Student: The target is a DUF4399 domain-containing protein from Chitinibacteraceae.

Target sequence: MTRSLLPSLLLTLASAAWAGHCDTARAATPVTAPAPPAYRLEAVIGRTDGLYTVAARTDLALSSEHYGGAHVPDEGHVHLYVNGRLIGPITSAQPLYLPPLTKGDNVVRLVLASNDHVESIYQVATEAHVGVD

Starting binder: MSKKDALIIILIQRLEQLIFMLKSFKKNIKKGSKSKSFKDFIREIKAWFDWLQELFEKLIEEIEQ

This is the structural model for those sequences.
Amino acid sequence: MTRSLLPSLLLTLASAAWAGHCDTARAATPVTAPAPPAYRLEAVIGRTDGLYTVAARTDLALSSEHYGGAHVPDEGHVHLYVNGRLIGPITSAQPLYLPPLTKGDNVVRLVLASNDHVESIYQVATEAHVGVD
Amino acid sequence: MSKKDALIIILIQRLEQLIFMLKSFKKNIKKGSKSKSFKDFIREIKAWFDWLQELFEKLIEEIEQ
Repeated sequence: MTRSLLPSLLLTLASAAWAGHCDTARAATPVTAPAPPAYRLEAVIGRTDGLYTVAARTDLALSSEHYGGAHVPDEGHVHLYVNGRLIGPITSAQPLYLPPLTKGDNVVRLVLASNDHVESIYQVATEAHVGVD
Repeated sequence: MSKKDALIIILIQRLEQLIFMLKSFKKNIKKGSKSKSFKDFIREIKAWFDWLQELFEKLIEEIEQ
């Protein structure tokens, strides 16, 4: 009888992703009323002078002044990855030129980070796909 | 835009960002040279430098064509 195999097989793939929950995200801690602030993060892909750009849209306070310094609550910057490679920080809403992209699918990943470069403190990430002919 | 011009624009942006990162590193070096975040900062700078070298290599290739 395989009545529920589809859900379990699909959930197995999700479980593999879920296995990374060993961080305190699952925190067995009950979600009692005041949910912590949730930050939004979007990768905005554009073009400037014929070159691909990315901008981070977020409600986290981005600080170039405190970049690399001590953690300040609700403040930080964005780590930019292209095809899994760390490209650099984004410390403002200004668009940045992407490195030369490869033909085909390119993955642009943004991750919120604290001033002292800790990505796990906010646990917010997003990806955008850029197809290059 | 030529491929050479594009590489130059990206290279200039990367150099400006590297200078910014180094200034931040200098400002913060007194506070915790042995902390985990300090080691991660050094590794980030190393990664930027390696990528910068790759961009220069690509630009040289374009010039030599």

All structures and binding outcomes here are computed predictions, not measurements.

What does M21A do to the starting design?

Tutor: It is predicted to bind worse. Met21, in the binder's first helix, lies against the target's Tyr67 and Pro89. Alanine keeps only the Tyr67 contact, which suggests that methionine's length is needed to bridge these nonpolar rings. The starting design remains our reference, the best so far, on which each candidate is built.

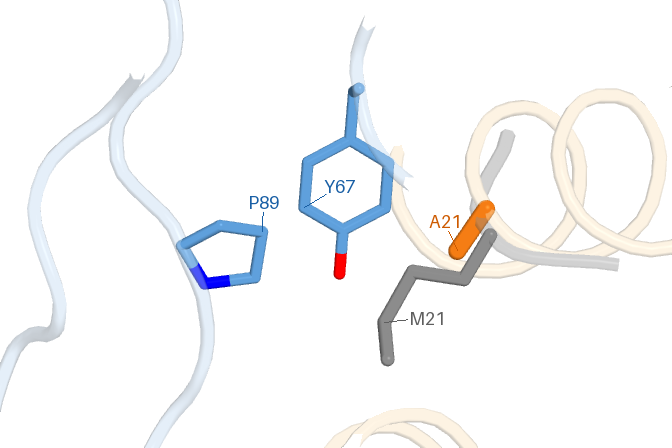
M21A beside the target's Tyr67 and Pro89, with the old side chain gray, the new one orange and target residues blue. These views use one predicted model apiece and draw its polar contacts as dashes; only those that persist from model to model count as bonds in the text.

Student: What about M21F at the same position?

Tutor: Predicted affinity decreases sharply, and no reliable bound arrangement emerges. That leaves no contacts to inspect, but a rigid aromatic ring may not fit where flexible methionine does. Being hydrophobic is apparently not enough here.

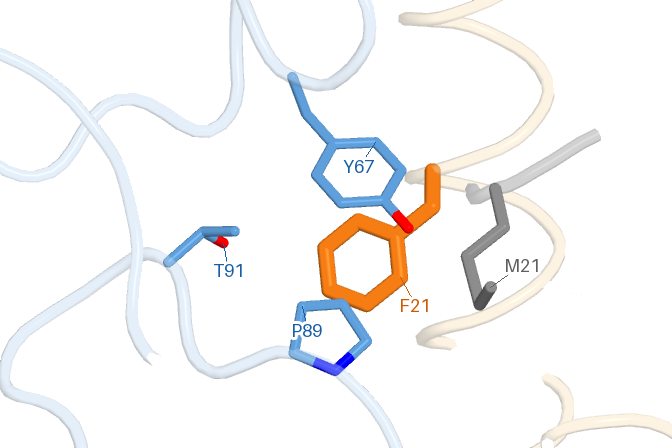
M21F with the target's Tyr67, Pro89 and Thr91.

Student: How do M21N, S24K and L55Y fare together?

Tutor: That candidate is a far poorer predicted binder, again without a dependable pose. Besides Met21, it replaces the binder's Ser24, which hydrogen-bonds to the backbone of target Tyr67, and Leu55, which rests on target Pro100 from the second helix. Any of these changes could be responsible.

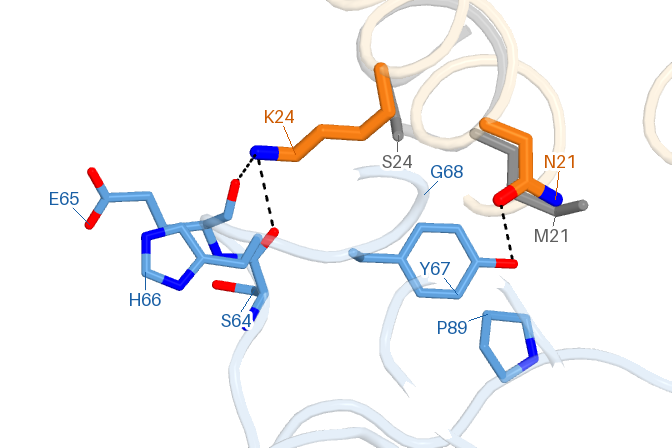
S24K and M21N with the target's Ser64 through Gly68 and Pro89.

Student: What happens with Q17F, in the first helix?

Tutor: Predicted affinity is about unchanged. The binder's Gln17 hydrogen-bonds to the backbone of target Pro89. Phenylalanine cannot, but it leans on target Leu96, while binder Glu44 gains contacts with target His79 and His117. These gains may offset the lost bond. The reference stays.

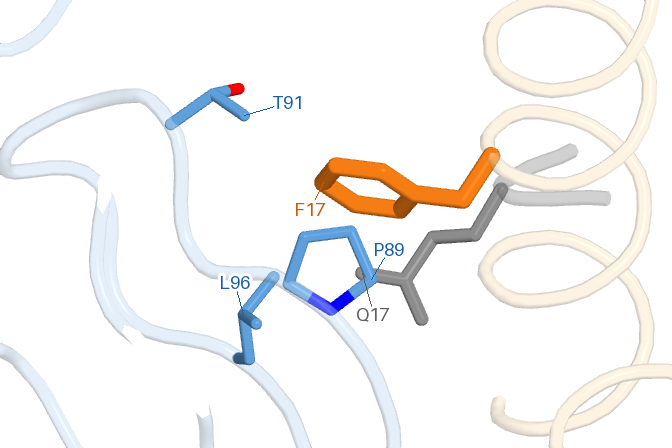
Q17F with the target's Pro89, Thr91 and Leu96.

Student: And R14K, one turn earlier?

Tutor: It is predicted to bind about equally well, so it is not kept. The binder's Arg14 packs against target Ile87 and donates a hydrogen bond to its backbone. Lysine loses the packing but preserves the bond, so arginine's broad guanidinium group seems dispensable.

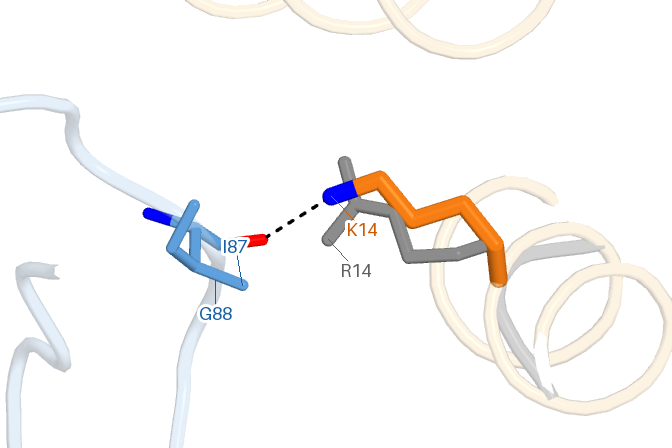
R14K with the target's Ile87 and Gly88.

Student: Suppose R14K comes with F20Y and E54K.

Tutor: The combination is expected to reduce affinity greatly, and its placement on the target is uncertain. R14K alone was neutral, so suspicion falls on the others. Tyrosine adds a hydroxyl where binder Phe20 nestles against target Ser64, Tyr67 and Thr91. In the second helix, E54K replaces a salt bridge to target Arg85 with a like charge. Their effects cannot be separated here.

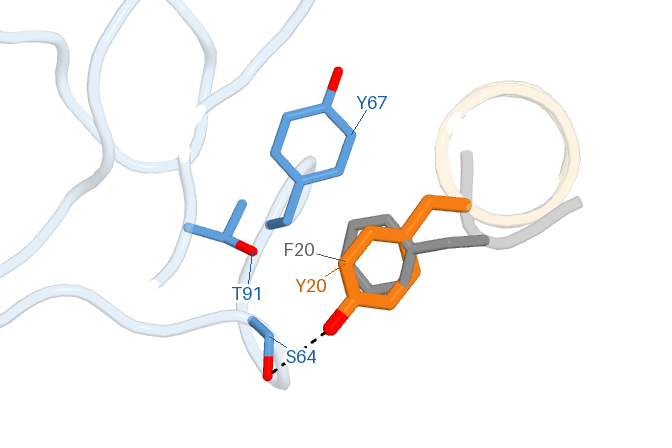
F20Y with the target's Ser64, Tyr67 and Thr91.

Student: What comes of K27Y, late in the first helix?

Tutor: It is predicted to bind much worse, with no trustworthy pose. The binder's Lys27 hydrogen-bonds to the backbone of target Glu65. A flexible, positive side chain plausibly suits this acidic spot better than a bulky ring, though no structure confirms that reason.

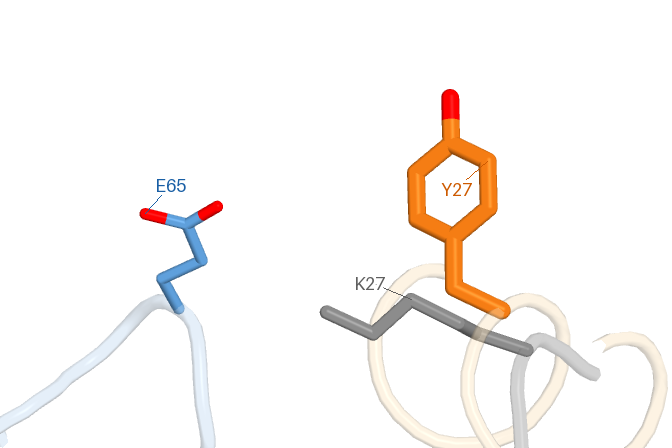
K27Y with the target's Glu65.

Student: What about L7I, S33M and W51V together?

Tutor: Predicted affinity increases greatly, and this becomes the reference with all three changes. The binder's Leu7 only grazed target Pro100, and neither Ile7 nor loop position 33 makes a lasting target contact. In the second helix, Trp51 lay across target Arg85, Ile87 and Pro99, whereas valine touches just Ile87.

Meanwhile, binder Gln13 gains a hydrogen bond to the backbone of target Pro95, Gln17 gains one to target Thr91, and Ile10 moves onto target Tyr97. Removing the bulky tryptophan may let the first helix settle more closely, but no candidate isolates that change.

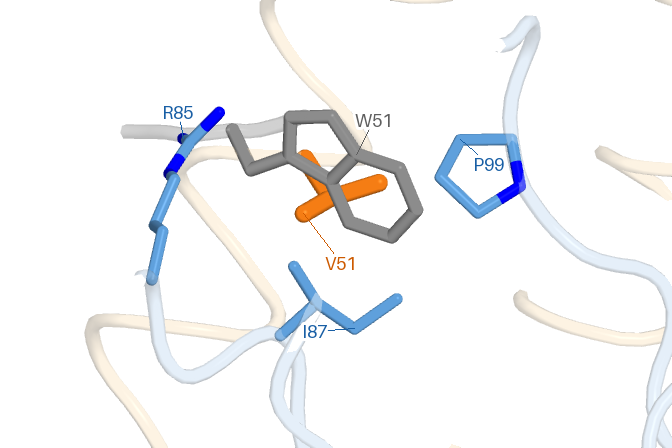
W51V with the target's Arg85, Ile87 and Pro99.

Student: How does Q17K compare with that reference?

Tutor: The two are roughly level in predicted affinity, so glutamine stays. Lysine preserves the hydrogen bond to target Thr91, bonds to the Pro89 backbone and packs against both residues. Binder Ser24 loses its bond to target Tyr67, while Lys27 gains one to target Glu65. Another long hydrogen-bond donor seems an adequate substitute at 17.

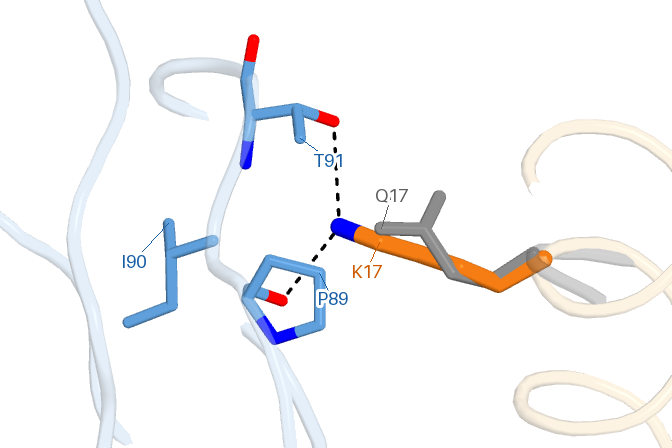
Q17K with the target's Pro89, Ile90 and Thr91.

Student: What do A6P, I10V and Q17L do to the first helix?

Tutor: They make a poorer predicted binder. Binder Pro6 still touches target Leu51, as alanine did, and Val10 keeps target Tyr97 while adding Leu51. Leu17 gives up the bond to target Thr91 and only brushes Leu96. That loss could matter, as could proline's tendency to disturb helices, but neither is tested alone.

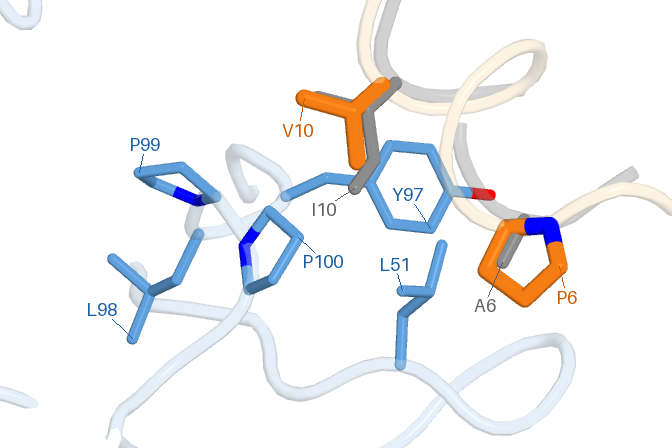
I10V and A6P with the target's Leu51 and Tyr97 through Pro100.

Student: And E54H, in the second helix?

Tutor: Predicted affinity decreases steeply. The salt bridge from binder Glu54 to target Arg85 disappears, and histidine finds no stable partner. Histidine is shorter and mostly neutral, so this single change suggests that the charge pair is important.

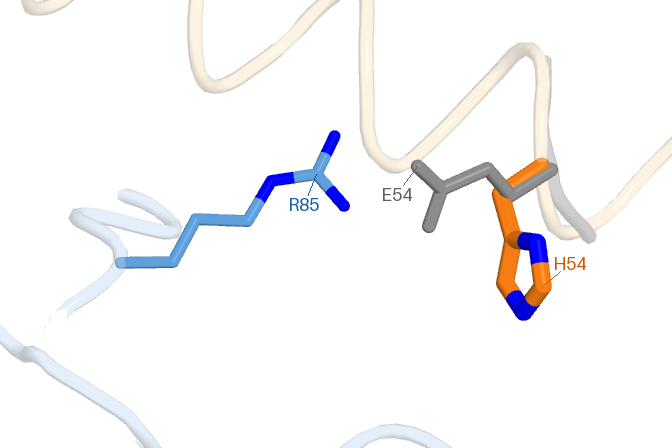
E54H with the target's Arg85.

Student: What if the changes are S24N, E54D and L55N?

Tutor: That candidate is far inferior by the score. Binder Asp54 still forms the salt bridge with target Arg85, but Asn24 loses serine's bond to the target's Tyr67 backbone, and polar Asn55 leaves target Pro100. Binder Gln13 and Arg14 also lose backbone bonds, to target Pro95 and Ile87. Whichever change is responsible, keeping the charge pair does not suffice.

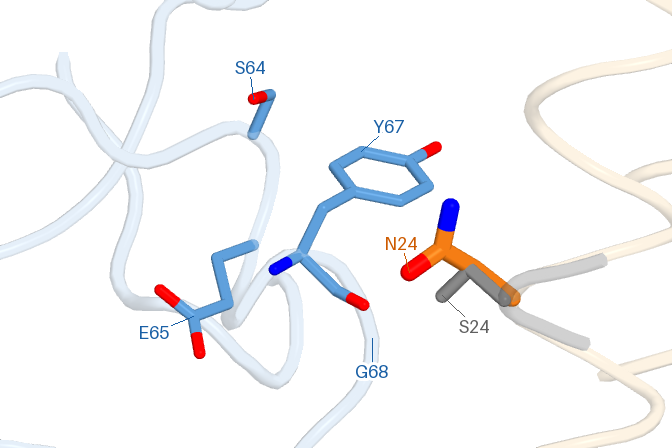
S24N with the target's Ser64, Glu65, Tyr67 and Gly68.

Student: How about I10Y, S24K and N28S, all in the first helix?

Tutor: They are expected to reduce affinity substantially. Binder Tyr10 spreads over target Tyr97 through Pro100, where isoleucine touched only Tyr97. Lys24 bonds to the backbone of target Glu65 instead of Tyr67, and Ser28 loses asparagine's contact with target Gly68. Binder Gln13 and Gln17 lose their bonds to target Pro95 and Thr91. Perhaps the larger side chains displace the helix, so that wider packing comes at the cost of well-placed bonds.

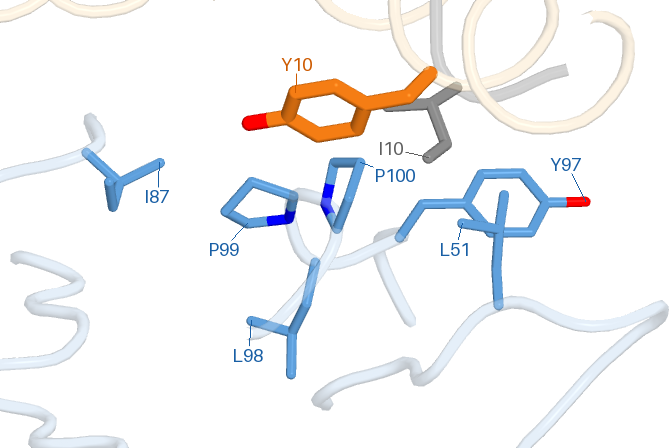
I10Y with the target's Leu51, Ile87 and Tyr97 through Pro100.

Student: What does Q13M do by itself?

Tutor: It is predicted to bind far worse. Methionine packs against target Leu96 and Tyr97 just as the binder's glutamine did, but cannot replace its hydrogen bonds to the backbones of Pro95 and Tyr97. Binder Gln17 also lets go of target Thr91. With size and packing so similar, the amide is probably what matters: it satisfies backbone groups that binding shields from water.

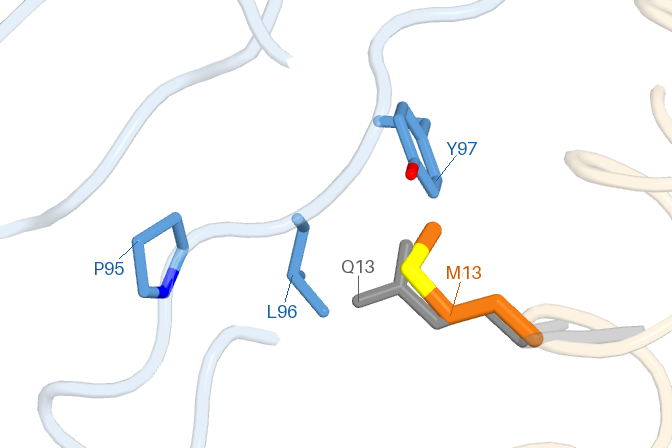
Q13M with the target's Pro95, Leu96 and Tyr97.

Student: And Q13A with N28G and F41H?

Tutor: This is a much poorer predicted binder. Binder Ala13 loses both the bonds and the packing of glutamine, and Gly28 no longer meets target Gly68. In the second helix, His41 retains phenylalanine's contacts with target Tyr67, Gly68 and His117. Given Q13M, position 13 is a likely contributor, though the others may share the cost.

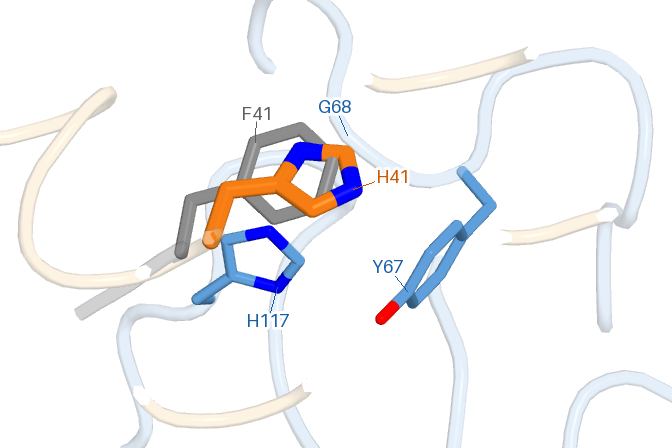
F41H with the target's Tyr67, Gly68 and His117.

Student: What follows from E44S, A47K and E54I in the second helix?

Tutor: Predicted affinity decreases heavily, and the binder shifts position. Its Glu44 had hydrogen-bonded to target Tyr67, His77, His79 and His117, whereas serine only skims target Trp18. Lys47 loses alanine's packing against target Leu86 and Ile87, and Ile54 cannot form a salt bridge with target Arg85. Removing both acidic anchors may unseat the helix, although the lysine could contribute too.

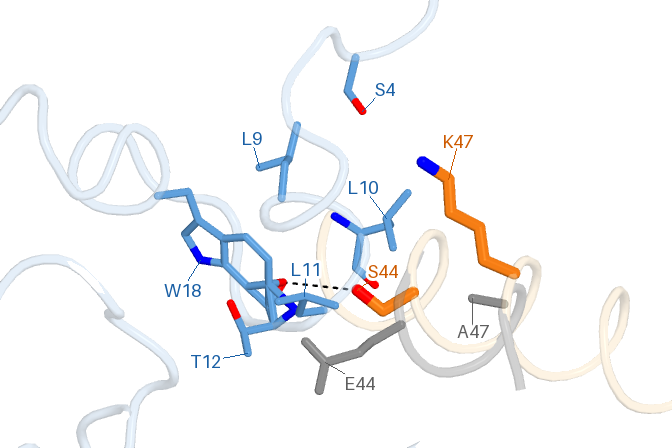
E44S and A47K, with the old binder laid onto the new pose, and the target's Ser4, Leu9 through Thr12 and Trp18.

Student: What about R14H, back in the first helix?

Tutor: It is predicted to bind better and becomes the reference. Where the binder's arginine bonded to the backbone of target Ile87, histidine bonds to that of Tyr97, which binder Gln13 also holds. Since lysine kept the Ile87 bond and was neutral on the starting design, the benefit may come from this switch of partner. It comes even though binder Glu44 loses its bond to target His77.

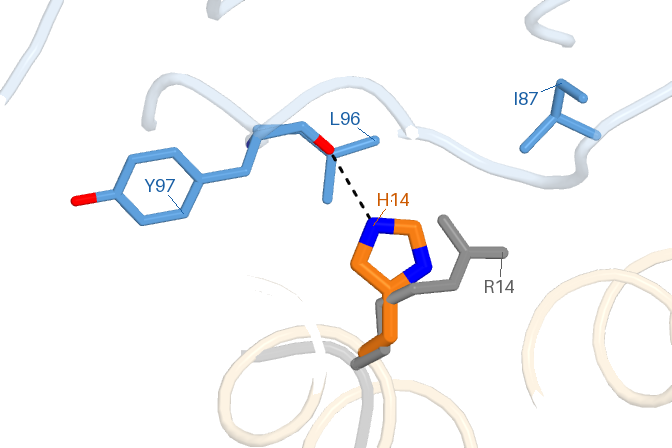
R14H with the target's Ile87, Leu96 and Tyr97.

Student: How does Q17T fare on that background?

Tutor: Predicted affinity decreases sharply. Threonine touches target Pro89 but loses glutamine's hydrogen bonds to Pro89 and Thr91, and binder Gln13 loses its bond to target Pro95. Reach may be the issue: long lysine kept the bonds and large phenylalanine found other packing, while threonine is short. Its branched shape also suits helices less well.

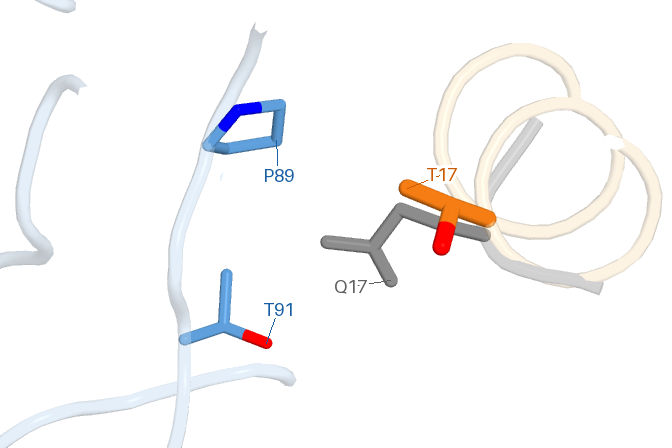
Q17T with the target's Pro89 and Thr91.

Student: And S35K, near the start of the second helix?

Tutor: It is expected to enhance affinity, and it is kept. The binder's Ser35 scarcely met target Asp116, and lysine has no persistent target contact, so no salt bridge accounts for it. Binder Asp40 gains packing against target His117, while Ser37 loses a bond to the Asp116 backbone. The contacts do not clearly explain the gain.

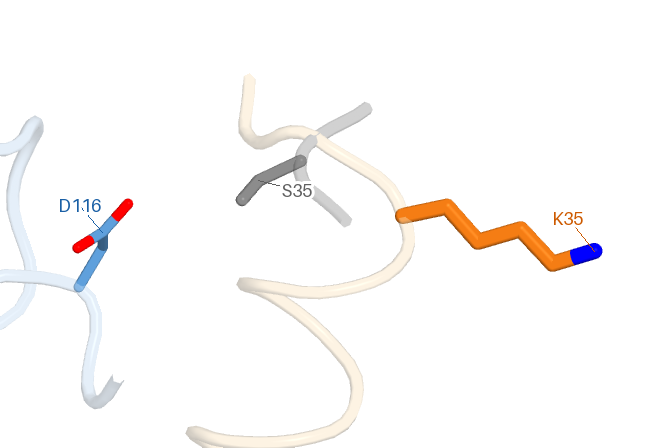
S35K with the target's Asp116.

Student: Which design is best overall?

Tutor: This last one, carrying L7I, R14H, S33M, S35K and W51V. It is predicted to bind far better than the starting design, with a confidently modelled interface.

Final binder: MSKKDAIIIILIQHLEQLIFMLKSFKKNIKKGMKKKSFKDFIREIKAWFDVLQELFEKLIEEIEQ

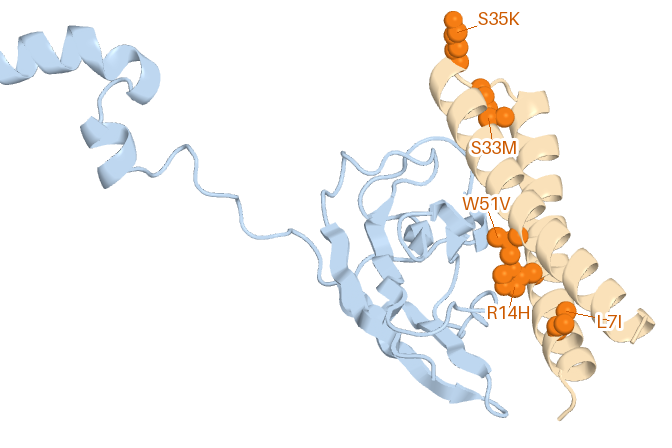
The final complex, with the target pale blue, the binder pale orange and side chains that differ from the start as orange spheres.

Student: So what does this target want from a binder?

Tutor: The predictions favor hydrogen bonds to its backbone, framed by nonpolar packing. On the binder's first helix, that means Gln13's amide against target Pro95 and Tyr97, His14 bonding to Tyr97, and a long donor at 17, glutamine or lysine, reaching Pro89 and Thr91. Flexible Met21 spans target Tyr67 and Pro89, and Lys27 meets the Glu65 backbone. Binder Phe20 and small, polar Ser24 also sit against target Tyr67, though they were changed only in combinations.

On the second helix, the predictions favor Glu54 opposite target Arg85. The best design also has Glu44 bonding to target Tyr67, His79 and His117, and hydrophobic Phe41, Trp48, Val51 and Leu55 covering the target's Tyr67, its strand from Ile87 to Pro89, and Pro100. Small valine at 51 belongs to the largest predicted gain, without sole credit for it.

The predictions disfavor a nonpolar replacement at binder position 13, short threonine at 17, alanine or phenylalanine at 21, tyrosine at 27 and loss of the negative charge at 54. They also caution against bulk that widens contact while displacing hydrogen bonds.